Biochemist: The target is a DUF4176 domain-containing protein from the Terrabacteria group: MNTEKFLPIGTVVMLNGGAKRVMITGFCTIASDDNSKMYDYCGCLYPEGVVSSDKTLLFNHEQIAKIYALGYSDDEEKQFKVKLKEVLANK
The starting antibody Fv is: VH: QVQLVESGGGVVQPGRSLRLSCAASGFDFEESQLHWVRQAPGKGLEWVAVINWDESEKYYTDSVKGRFTISRDNSKNTLYLQMNTLRAEDTAVYYCARFPPYFRYSSYQPKAVWGKGTTVTVSS VL: DIQMTQSPSSLSASVGDRVTITCRASQSVGKLLNWYQQKPGKAPKLLIYAASNLESGVPSRFSGSGSGTDFTLTISSLQPEDFATYYCQQNTFDSSTFGGGTKVEIK

Predicted starting complex, target first:
């Protein structure tokens, strides 16, 4: 399927060790109680959505076990991913 | 507070059936992938089965496929293992467990949880 | 099926020794590997998750390293309470496999 690092927002996945589906909502996120680690993605439980910021899930690309649906992807989204990779490469 | 408690173990003859239960408390049961793990006397840990939140995905170790069925009742916060056609080699302590998820929530890290185990002895 | 080969199967060591236990996977598991300690009559206790992350409340003398197929648990200075059996575990979405265990005996 897809092993490319940044999947589009709206993508629905299963994570290793997780029981419920997760929808990707953002990128490059830090936990509120531990600034030492940055995660590739943040997400919410599917279909519940974002119920509070405290229930946001943080995970890395290698934890994705299964993709149920890809988020919407057009030229603008593809250009965003290129820029995101460039910013992370210059760190 | 976070707790898993197994029950339903006992002594049974080969070929018979037994149903194990695992009662959960102190966490969002529906959000957890749950496992059964067994340990034969004097032996190591052997993973048995896993189930996702709505029972749509169940996976088993090869030695129990077709004989054991994992299930859950989210309204009762309970995990089950139905063990049919029991064999002497199924003799073990059976644990239910939540393994460490490799993700976290923004505000906390979910933890691994193990029950104390329930003993199943299959003998003539 | 992923096979997990753990070595040694047992060892004897003195208090204060550095102890190293290894685990090899038959195929890459990335960093999806955990280490547990188990004492007689007790359920396993998580020490290390995702290859190198120390679980809350676990003494800092425990550490984990590795990725892919080769993993190591190290106890930097063995203590009397570390007498136990240690297991590695790979854990993915649809399966898990434990190593055969390493029994650590204190001289």
């Amino acid at each position: 399927m897809n092993t490319e690092k940044f999947l589009p927002i709206g993508t629905v996945v299963m994570l290793n060790g997780g029981a419920k589906r997760v929808m990707i909502t953002g990128f490059c996120t830090i936990a509120s109680d531990d600034n030492s680690k940055m995660y590739d993605y943040c997400g919410c439980l599917y279909p519940e959505g974002v119920v509070s910021s405290d229930k946001t899930l943080l995970f890395n690309h290698e934890q994705i076990a299964k993709i149920y649906a890809l988020g919407y992807s057009d030229d603008e989204e593809k250009q965003f991913k290129v820029k995101l990779k460039e910013v992370l490469a210059n760190k | 507070q976070v707790q898993l408690v197994e029950s339903g173990g006992g002594v049974v003859q080969p070929g018979r059936s037994l149903r194990l239960s695992c009662a959960a408390s102190g966490f969002d049961f529906e959000e957890s992938q749950l496992h059964w793990v067994r340990q034969a006397p004097g032996k190591g840990l052997e993973w048995v089965a896993v189930i996702n939140w709505d029972e749509s995905e169940k996976y088993y170790t090869d030695s129990v496929k077709g004989r054991f069925t994992i299930s859950r009742d989210n309204s009762k916060n309970t995990l089950y293992l139905q063990m049919n056609t029991l064999r002497a080699e199924d003799t073990a302590v059976y644990y239910c467990a939540r393994f460490p998820p490799y993700f976290r929530y923004s505000s906390y890290q979910p933890k691994a949880v193990w029950g104390k185990g329930t003993t199943v002895t299959v003998s003539s | 099926d992923i096979q997990m080969t753990q070595s040694p199967s047992s060892l004897s060591a003195s208090v204060g020794d550095r102890v190293t236990i290894t685990c090899r996977a038959s195929q890459s598991v990335g960093k999806l590997l955990n280490w547990y300690q188990q004492k007689p009559g007790k359920a396993p206790k998580l020490l290390i998750y995702a290859a190198s992350n120390l679980e809350s409340g676990v003494p800092s003398r425990f550490s984990g390293s590795g990725s892919g197929t080769d993993f190591t648990l190290t106890i930097s200075s063995l203590q009397p309470e570390d007498f136990a059996t240690y297991y590695c575990q790979q854990n993915t979405f649809d399966s898990s496999t434990f190593g055969g265990g390493t029994k650590v005996e204190i001289k």
How does it sit?

Structural biologist: These structures and binding effects are computed, and none has been tested experimentally. Numbering is sequential along each chain. Antibody residues carry HC (heavy) or LC (light); all others are the target's.

CDR-H3 lies along the target's Lys55 to Leu58 and reaches Leu15, Asp33 and Gln63. CDR-H1 and CDR-H2 meet the loop around Ala19, while the light chain touches Met14, Asn16, Lys37 and Ala65.

Biochemist: The first step is HC Phe103 to Arg, replacing a CDR-H3 ring that rests on Leu15, Gly18 and Leu57. Before I order it, does it hurt binding?

Structural biologist: Yes, predicted binding suffers badly. Arginine only grazes Leu57, the pose shifts, and HC Tyr102 loses Gln63. A charge probably suits this greasy patch poorly.

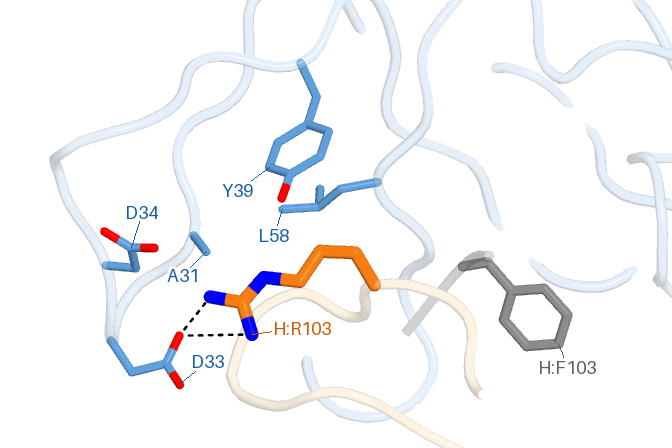
HC Phe103 to Arg near Ala31, Asp33, Tyr39 and Leu58, with the old binder overlaid on the new pose (old side chain gray, new orange, target blue). Only one of the repeated predictions is pictured each time, with dashes for its possible hydrogen bonds; some don't hold up in repeat predictions, and the text doesn't count them.

Biochemist: How does HC Phe103 to His stack up against the incumbent, still our starting design?

Structural biologist: Behind it in predicted binding. Histidine contacts Leu15, Leu57 and Phe59 but leaves Gly18. Its smaller, more polar ring probably matches the leucines less well.

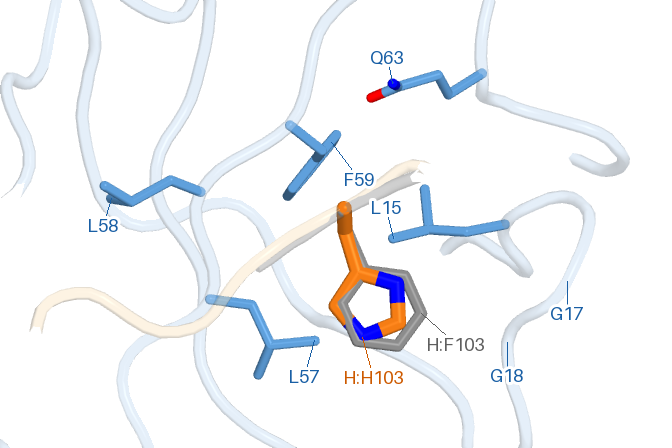
HC Phe103 to His beside Leu15, Gly18, Leu57 and Phe59.

Biochemist: HC Glu31, in CDR-H1, skims Ala19, Lys20 and Leu45. Is HC Glu31 to Ser favourable or unfavourable?

Structural biologist: Neither; it looks neutral in the prediction. Serine is just as peripheral, though LC Asn53 loses its hydrogen bond to Lys37. The incumbent stays.

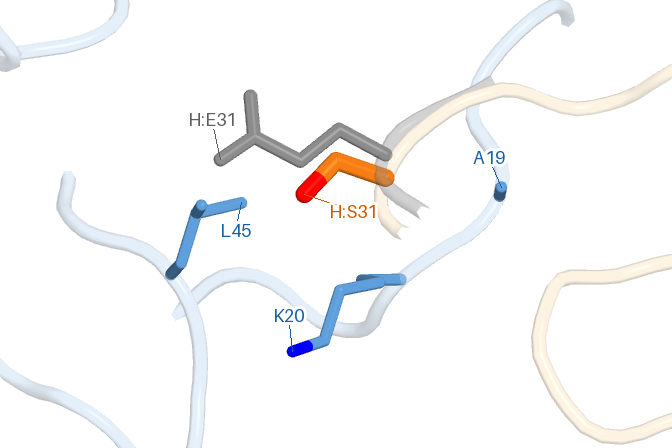
HC Glu31 to Ser near Ala19, Lys20 and Leu45.

Biochemist: In CDR-H2, HC Asn52 brushes Met14 and Ala19, and HC Glu57 forms a salt bridge with Lys66. Classify HC Asn52 to Val with HC Glu57 to Arg: enhancing, neutral or detrimental?

Structural biologist: Detrimental to predicted affinity. Valine hardly reaches Ala19, and arginine puts a positive charge beside Lys66. Repulsion is plausible, but neither substitution is isolated.

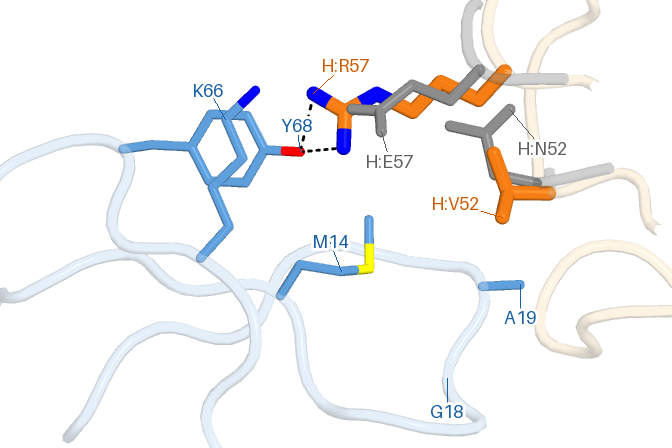
HC Asn52 to Val and HC Glu57 to Arg near Met14, Ala19 and Lys66.

Biochemist: In CDR-H3, HC Tyr105 lies against Lys55 and Leu57, while HC Ser107 skirts Ser32, Asp33 and Asp54. What happens to affinity with HC Tyr105 to Val plus HC Ser107 to Pro?

Structural biologist: Predicted affinity falls sharply. Both new residues make scant contact, and HC Ser106 loses its backbone hydrogen bonds to Ser32. Lost ring packing or proline's constraint on the loop could be responsible.

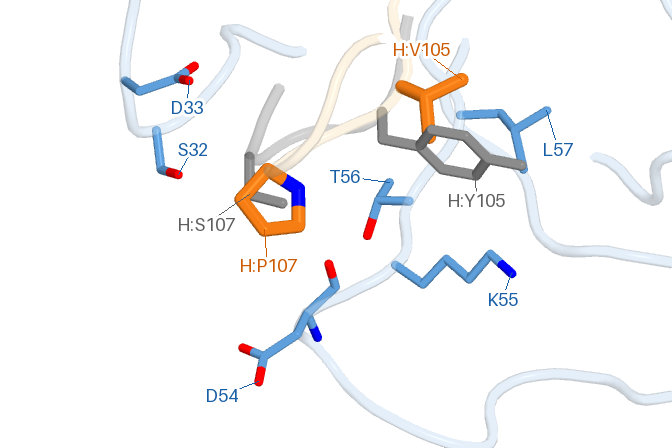
HC Tyr105 to Val and HC Ser107 to Pro near Ser32, Asp54, Lys55 and Leu57.

Biochemist: HC Ser106 pairs its backbone with Ser32 and Thr56, hydrogen-bonds to Ser53's backbone and touches Thr56 and Leu58. Would HC Ser106 to Leu hurt binding?

Structural biologist: No, it is predicted to help, and becomes the incumbent. The Ser53 bond goes, but the backbone pairing survives. Leucine probably buries more nonpolar surface against Thr56 and Leu58.

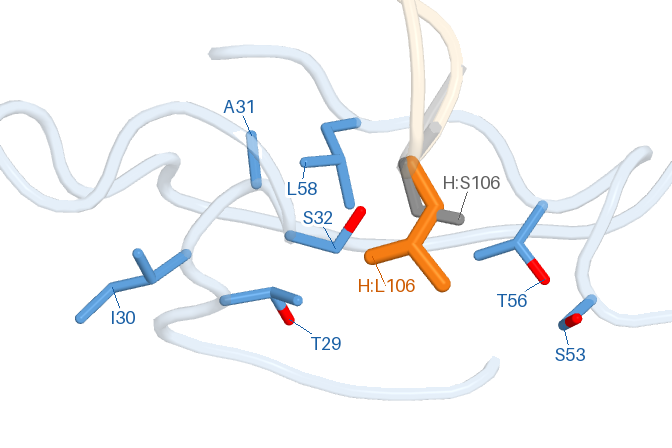
HC Ser106 to Leu among Ser32, Ser53, Thr56 and Leu58.

Biochemist: HC Arg104 bridges to Asp33, lies against Ala31, Tyr39 and Leu58, and pairs backbones with Leu58. How does HC Arg104 to Ile, with HC Phe103 to Leu on the leucine patch, compare?

Structural biologist: Far behind the incumbent in predicted binding. The modelled placement is too uncertain to read contacts from. Removing the ring and the charge together may leave the loop poorly anchored.

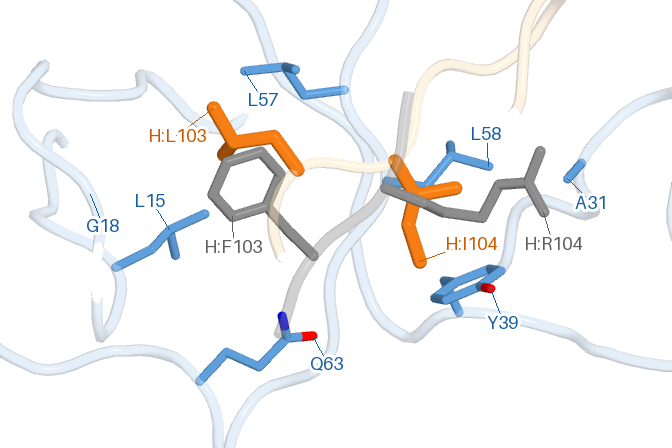
HC Phe103 to Leu and HC Arg104 to Ile with Leu15, Tyr39, Leu57 and Leu58.

Biochemist: HC Tyr102 touches Asn16 and Gln63, its backbone bonding to the latter; HC Asn52 grazes Ala19. Is HC Tyr102 to Arg with HC Asn52 to Gln favourable?

Structural biologist: Strongly unfavourable, by prediction. Arginine keeps Gln63 and gains a salt bridge to Glu62, glutamine stays marginal, and LC Leu32 loses Asn16. Those contacts hardly explain so large a drop.

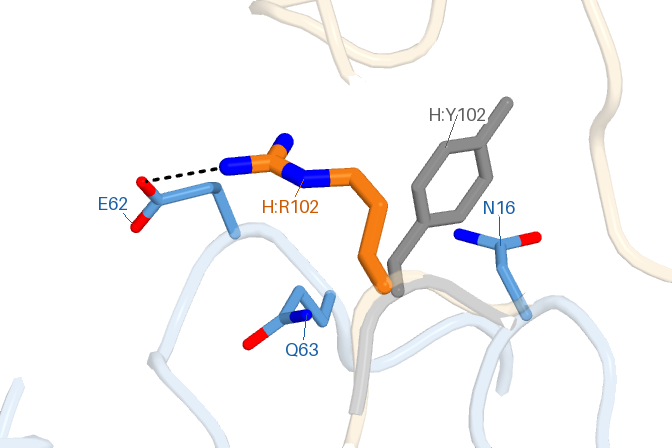
HC Tyr102 to Arg near Asn16, Glu62 and Gln63.

Biochemist: In the incumbent, HC Glu31 now forms a salt bridge with Lys55. How would you classify HC Glu31 to Asp?

Structural biologist: Neutral for predicted affinity, so it isn't kept. Aspartate bridges both Lys20 and Lys55, but water may screen such peripheral charge pairs.

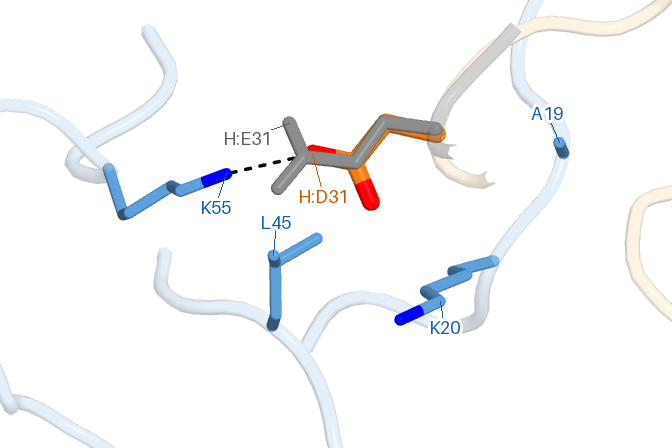
HC Glu31 to Asp with Lys20 and Lys55.

Biochemist: HC Trp53, in CDR-H2, rests on Ala19 and Lys20. What happens when HC Trp53 to Ser accompanies HC Glu31 to Asp?

Structural biologist: Predicted affinity rises, and both enter the incumbent. Serine keeps those contacts and pairs backbones with Ala19. HC Asp31 bridges both lysines, and HC Glu30 gains a bridge to Lys20. Since aspartate alone is neutral, serine likely makes the difference, perhaps by allowing a closer approach.

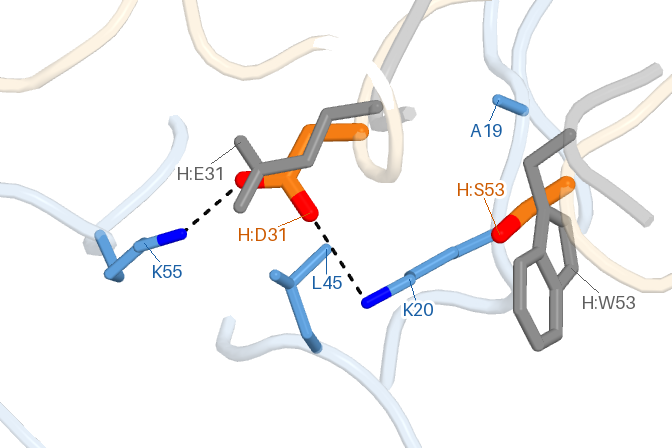
HC Glu31 to Asp and HC Trp53 to Ser near Ala19, Lys20 and Lys55.

Biochemist: HC Ser107 barely reaches Ser32 and Asp33, and LC Leu32, in CDR-L1, contacts Asn16. Before I order HC Ser107 to Asn with LC Leu32 to Phe, does binding suffer?

Structural biologist: No, predicted binding improves, and the pair is carried forward. Asparagine's amide hydrogen-bonds to Ser32, Ser53 and Asp54, while phenylalanine settles against Glu62 and Gln63. HC Phe103 also gains Phe59. Either substitution, or both, could supply the benefit.

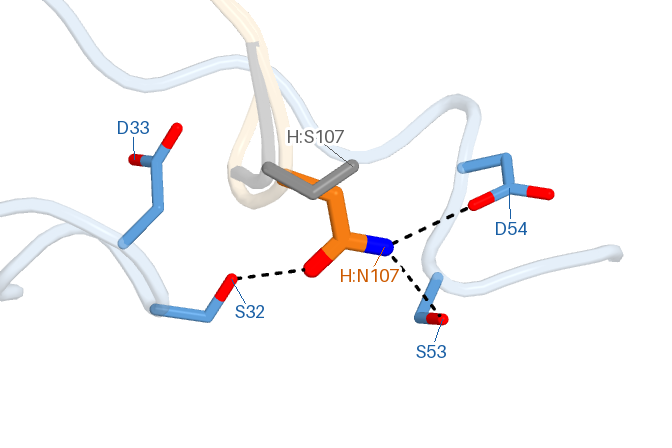
HC Ser107 to Asn among Ser32, Ser53 and Asp54.

Biochemist: HC Tyr102 holds Gln63, and HC Tyr105 covers Lys55 and Leu57. How does HC Tyr102 to Ser with HC Tyr105 to Ile stack up?

Structural biologist: Behind the incumbent, as modelled. Serine keeps Gln63 and adds hydrogen bonds to Asn16, isoleucine trades Lys55 for Asp54, and HC Phe103 loses Phe59. The new bonds may not repay the loss of two broad rings.

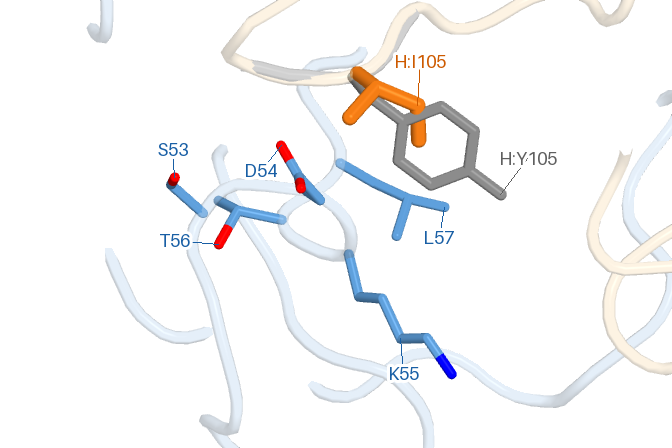
HC Tyr105 to Ile near Asp54, Lys55 and Leu57.

Biochemist: HC Glu30, in CDR-H1, bridges to Lys20 but sits near the negative Glu48. Is HC Glu30 to Gln favourable or unfavourable?

Structural biologist: Neither, in the prediction, so glutamate stays. Glutamine only brushes Ala19 and Lys20. Losing an attraction and a repulsion together may cancel out.

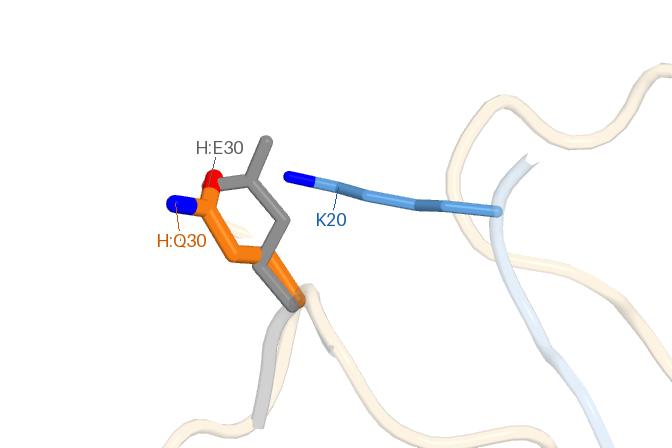
HC Glu30 to Gln beside Lys20.

Biochemist: LC Phe93, in CDR-L3, covers Met14, Ala65 and Lys66, its backbone bonding to Asn16. Classify LC Phe93 to Asp with HC Tyr105 to Lys, beside Lys55 and Leu57.

Structural biologist: Detrimental to computed affinity. Aspartate retains only a faint touch on Asn16, lysine keeps only Leu57, and HC Glu57 loses its bridge to Lys66. Charges probably replace nonpolar packing poorly, though the blame can't be divided.

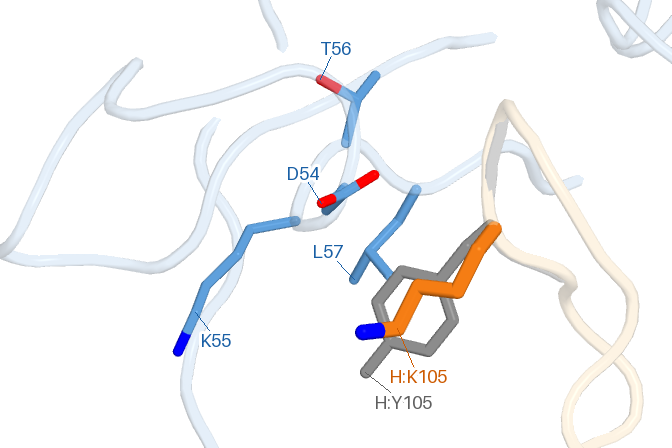
HC Tyr105 to Lys near Lys55 and Leu57.

Biochemist: HC Phe103 now spans Leu15, Gly17, Gly18, Leu57 and Phe59, and HC Arg104 still bridges to Asp33. What does HC Phe103 to Leu with HC Arg104 to Thr do to affinity?

Structural biologist: It falls steeply in the prediction. Leucine reaches only Leu15 and Leu57. Threonine hydrogen-bonds to Tyr39 and keeps the Leu58 backbone pairing, but loses Asp33. Both side chains may be too short for their sites.

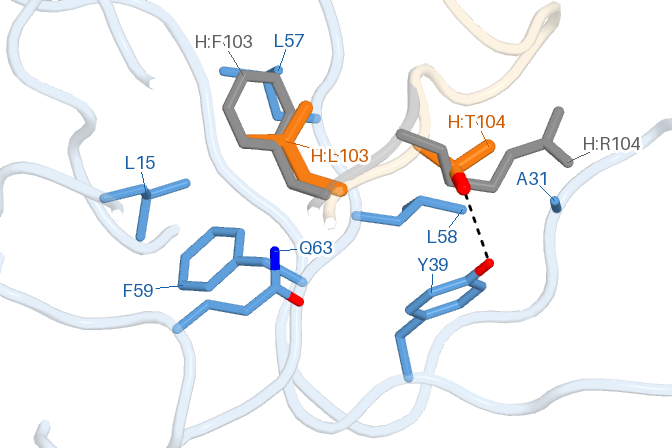
HC Phe103 to Leu and HC Arg104 to Thr near Leu15, Tyr39, Leu57 and Phe59.

Biochemist: HC Leu106 nestles against Ala31, Thr56 and Leu58, next to HC Tyr105 on Lys55 and Leu57. Would HC Tyr105 to Arg with HC Leu106 to Trp hurt binding?

Structural biologist: Yes, severely, the models suggest. Arginine bonds to Asp54's backbone but brings its charge near Lys55. Tryptophan spreads onto Ser32 and Ser53, while HC Asn107 loses its bonds to Ser53 and Asp54. Repulsion, crowding or both could explain it.

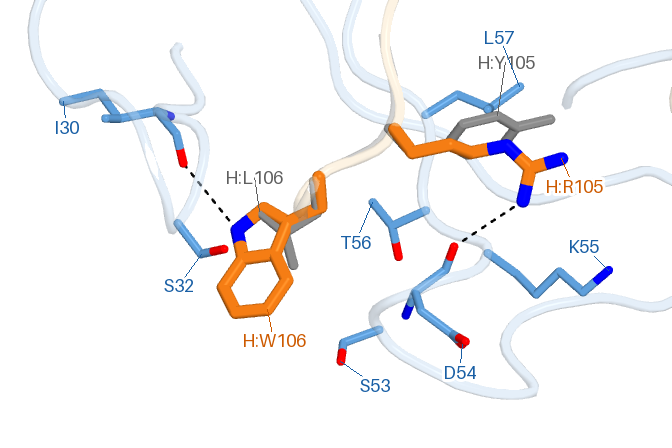
HC Tyr105 to Arg and HC Leu106 to Trp near Ser32, Ser53, Asp54 and Lys55.

Biochemist: Back on the Met14, Ala65 and Lys66 patch, how does LC Phe93 to Met compare with the incumbent?

Structural biologist: Roughly level in predicted binding, so phenylalanine remains. Methionine preserves those contacts and the Asn16 bond, suggesting that nonpolar bulk matters more here than aromaticity.

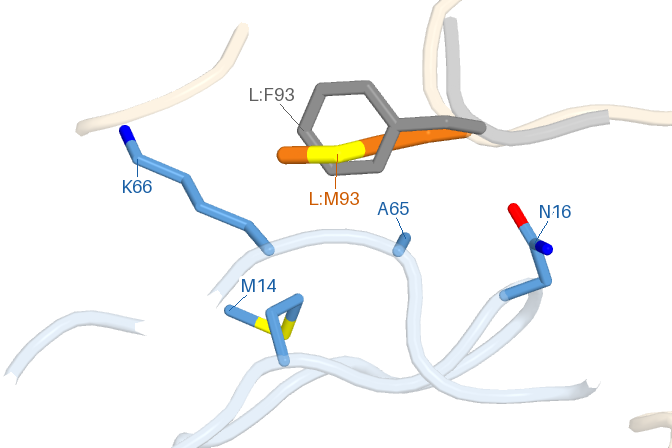
LC Phe93 to Met with Met14, Asn16, Ala65 and Lys66.

Biochemist: Is HC Tyr102 to Lys, at the Gln63 contact, favourable or unfavourable?

Structural biologist: Very unfavourable for predicted binding. Lysine keeps Gln63 and touches Asn16, but HC Phe103 loses Phe59 and LC Phe93 loses Lys66. The tyrosine ring may brace the surrounding interface, which would also fit the arginine and serine results.

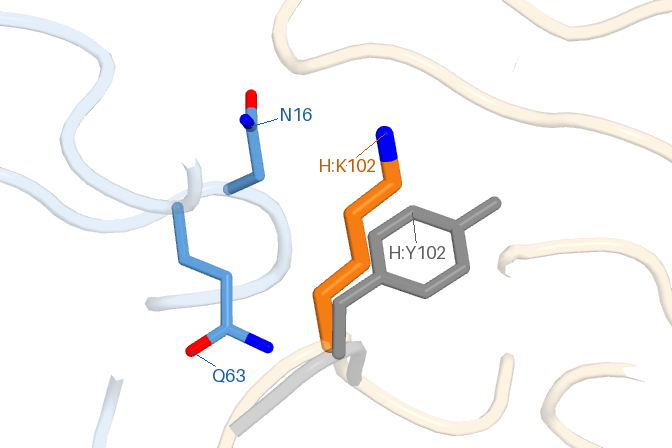
HC Tyr102 to Lys beside Asn16 and Gln63.

Biochemist: Which design comes out best overall?

Structural biologist: The one carrying HC Glu31 to Asp, HC Trp53 to Ser, HC Ser106 to Leu, HC Ser107 to Asn and LC Leu32 to Phe. It is predicted to bind far better than the start, with a confidently modelled interface.

Its sequence is: VH: QVQLVESGGGVVQPGRSLRLSCAASGFDFEDSQLHWVRQAPGKGLEWVAVINSDESEKYYTDSVKGRFTISRDNSKNTLYLQMNTLRAEDTAVYYCARFPPYFRYLNYQPKAVWGKGTTVTVSS VL: DIQMTQSPSSLSASVGDRVTITCRASQSVGKFLNWYQQKPGKAPKLLIYAASNLESGVPSRFSGSGSGTDFTLTISSLQPEDFATYYCQQNTFDSSTFGGGTKVEIK

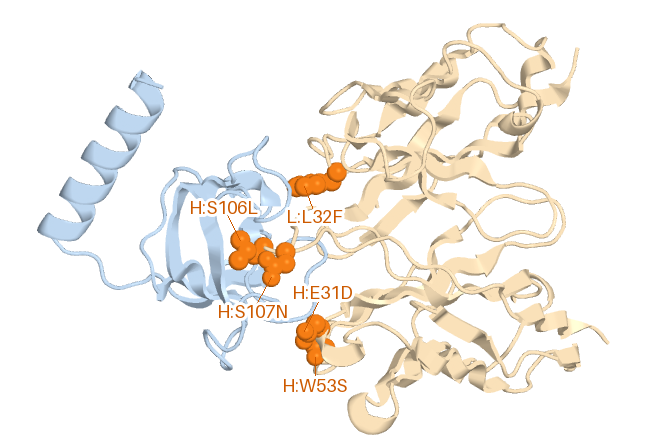
The whole final complex, target pale blue and binder pale orange, with side chains that differ from the start as orange spheres.

Biochemist: So what does this target want from a binder?

Structural biologist: The predictions favour an interface carried by CDR-H3: tyrosine at HC 102 against Gln63, phenylalanine at HC 103 on Leu15 and Leu57, and leucine at HC 106, its backbone paired with Ser32 and Thr56. They also support HC Arg104 reaching Asp33 and HC Tyr105 covering Lys55 and Leu57, though these only ever change alongside other residues.

Around that core, they favour a small residue at HC 53, HC Asn107 together with LC Phe32, nonpolar bulk at LC 93 and, tentatively, an acid at HC 57 facing Lys66. HC 30 and HC 31 tolerate the changes tried.

They argue against positive charges at HC 102 and HC 103 and, from paired substitutions, against positive charges beside Lys55 or Lys66, proline at HC 107 and tryptophan at HC 106. Above all, avoid trading the CDR-H3 rings for extra salt bridges or hydrogen bonds.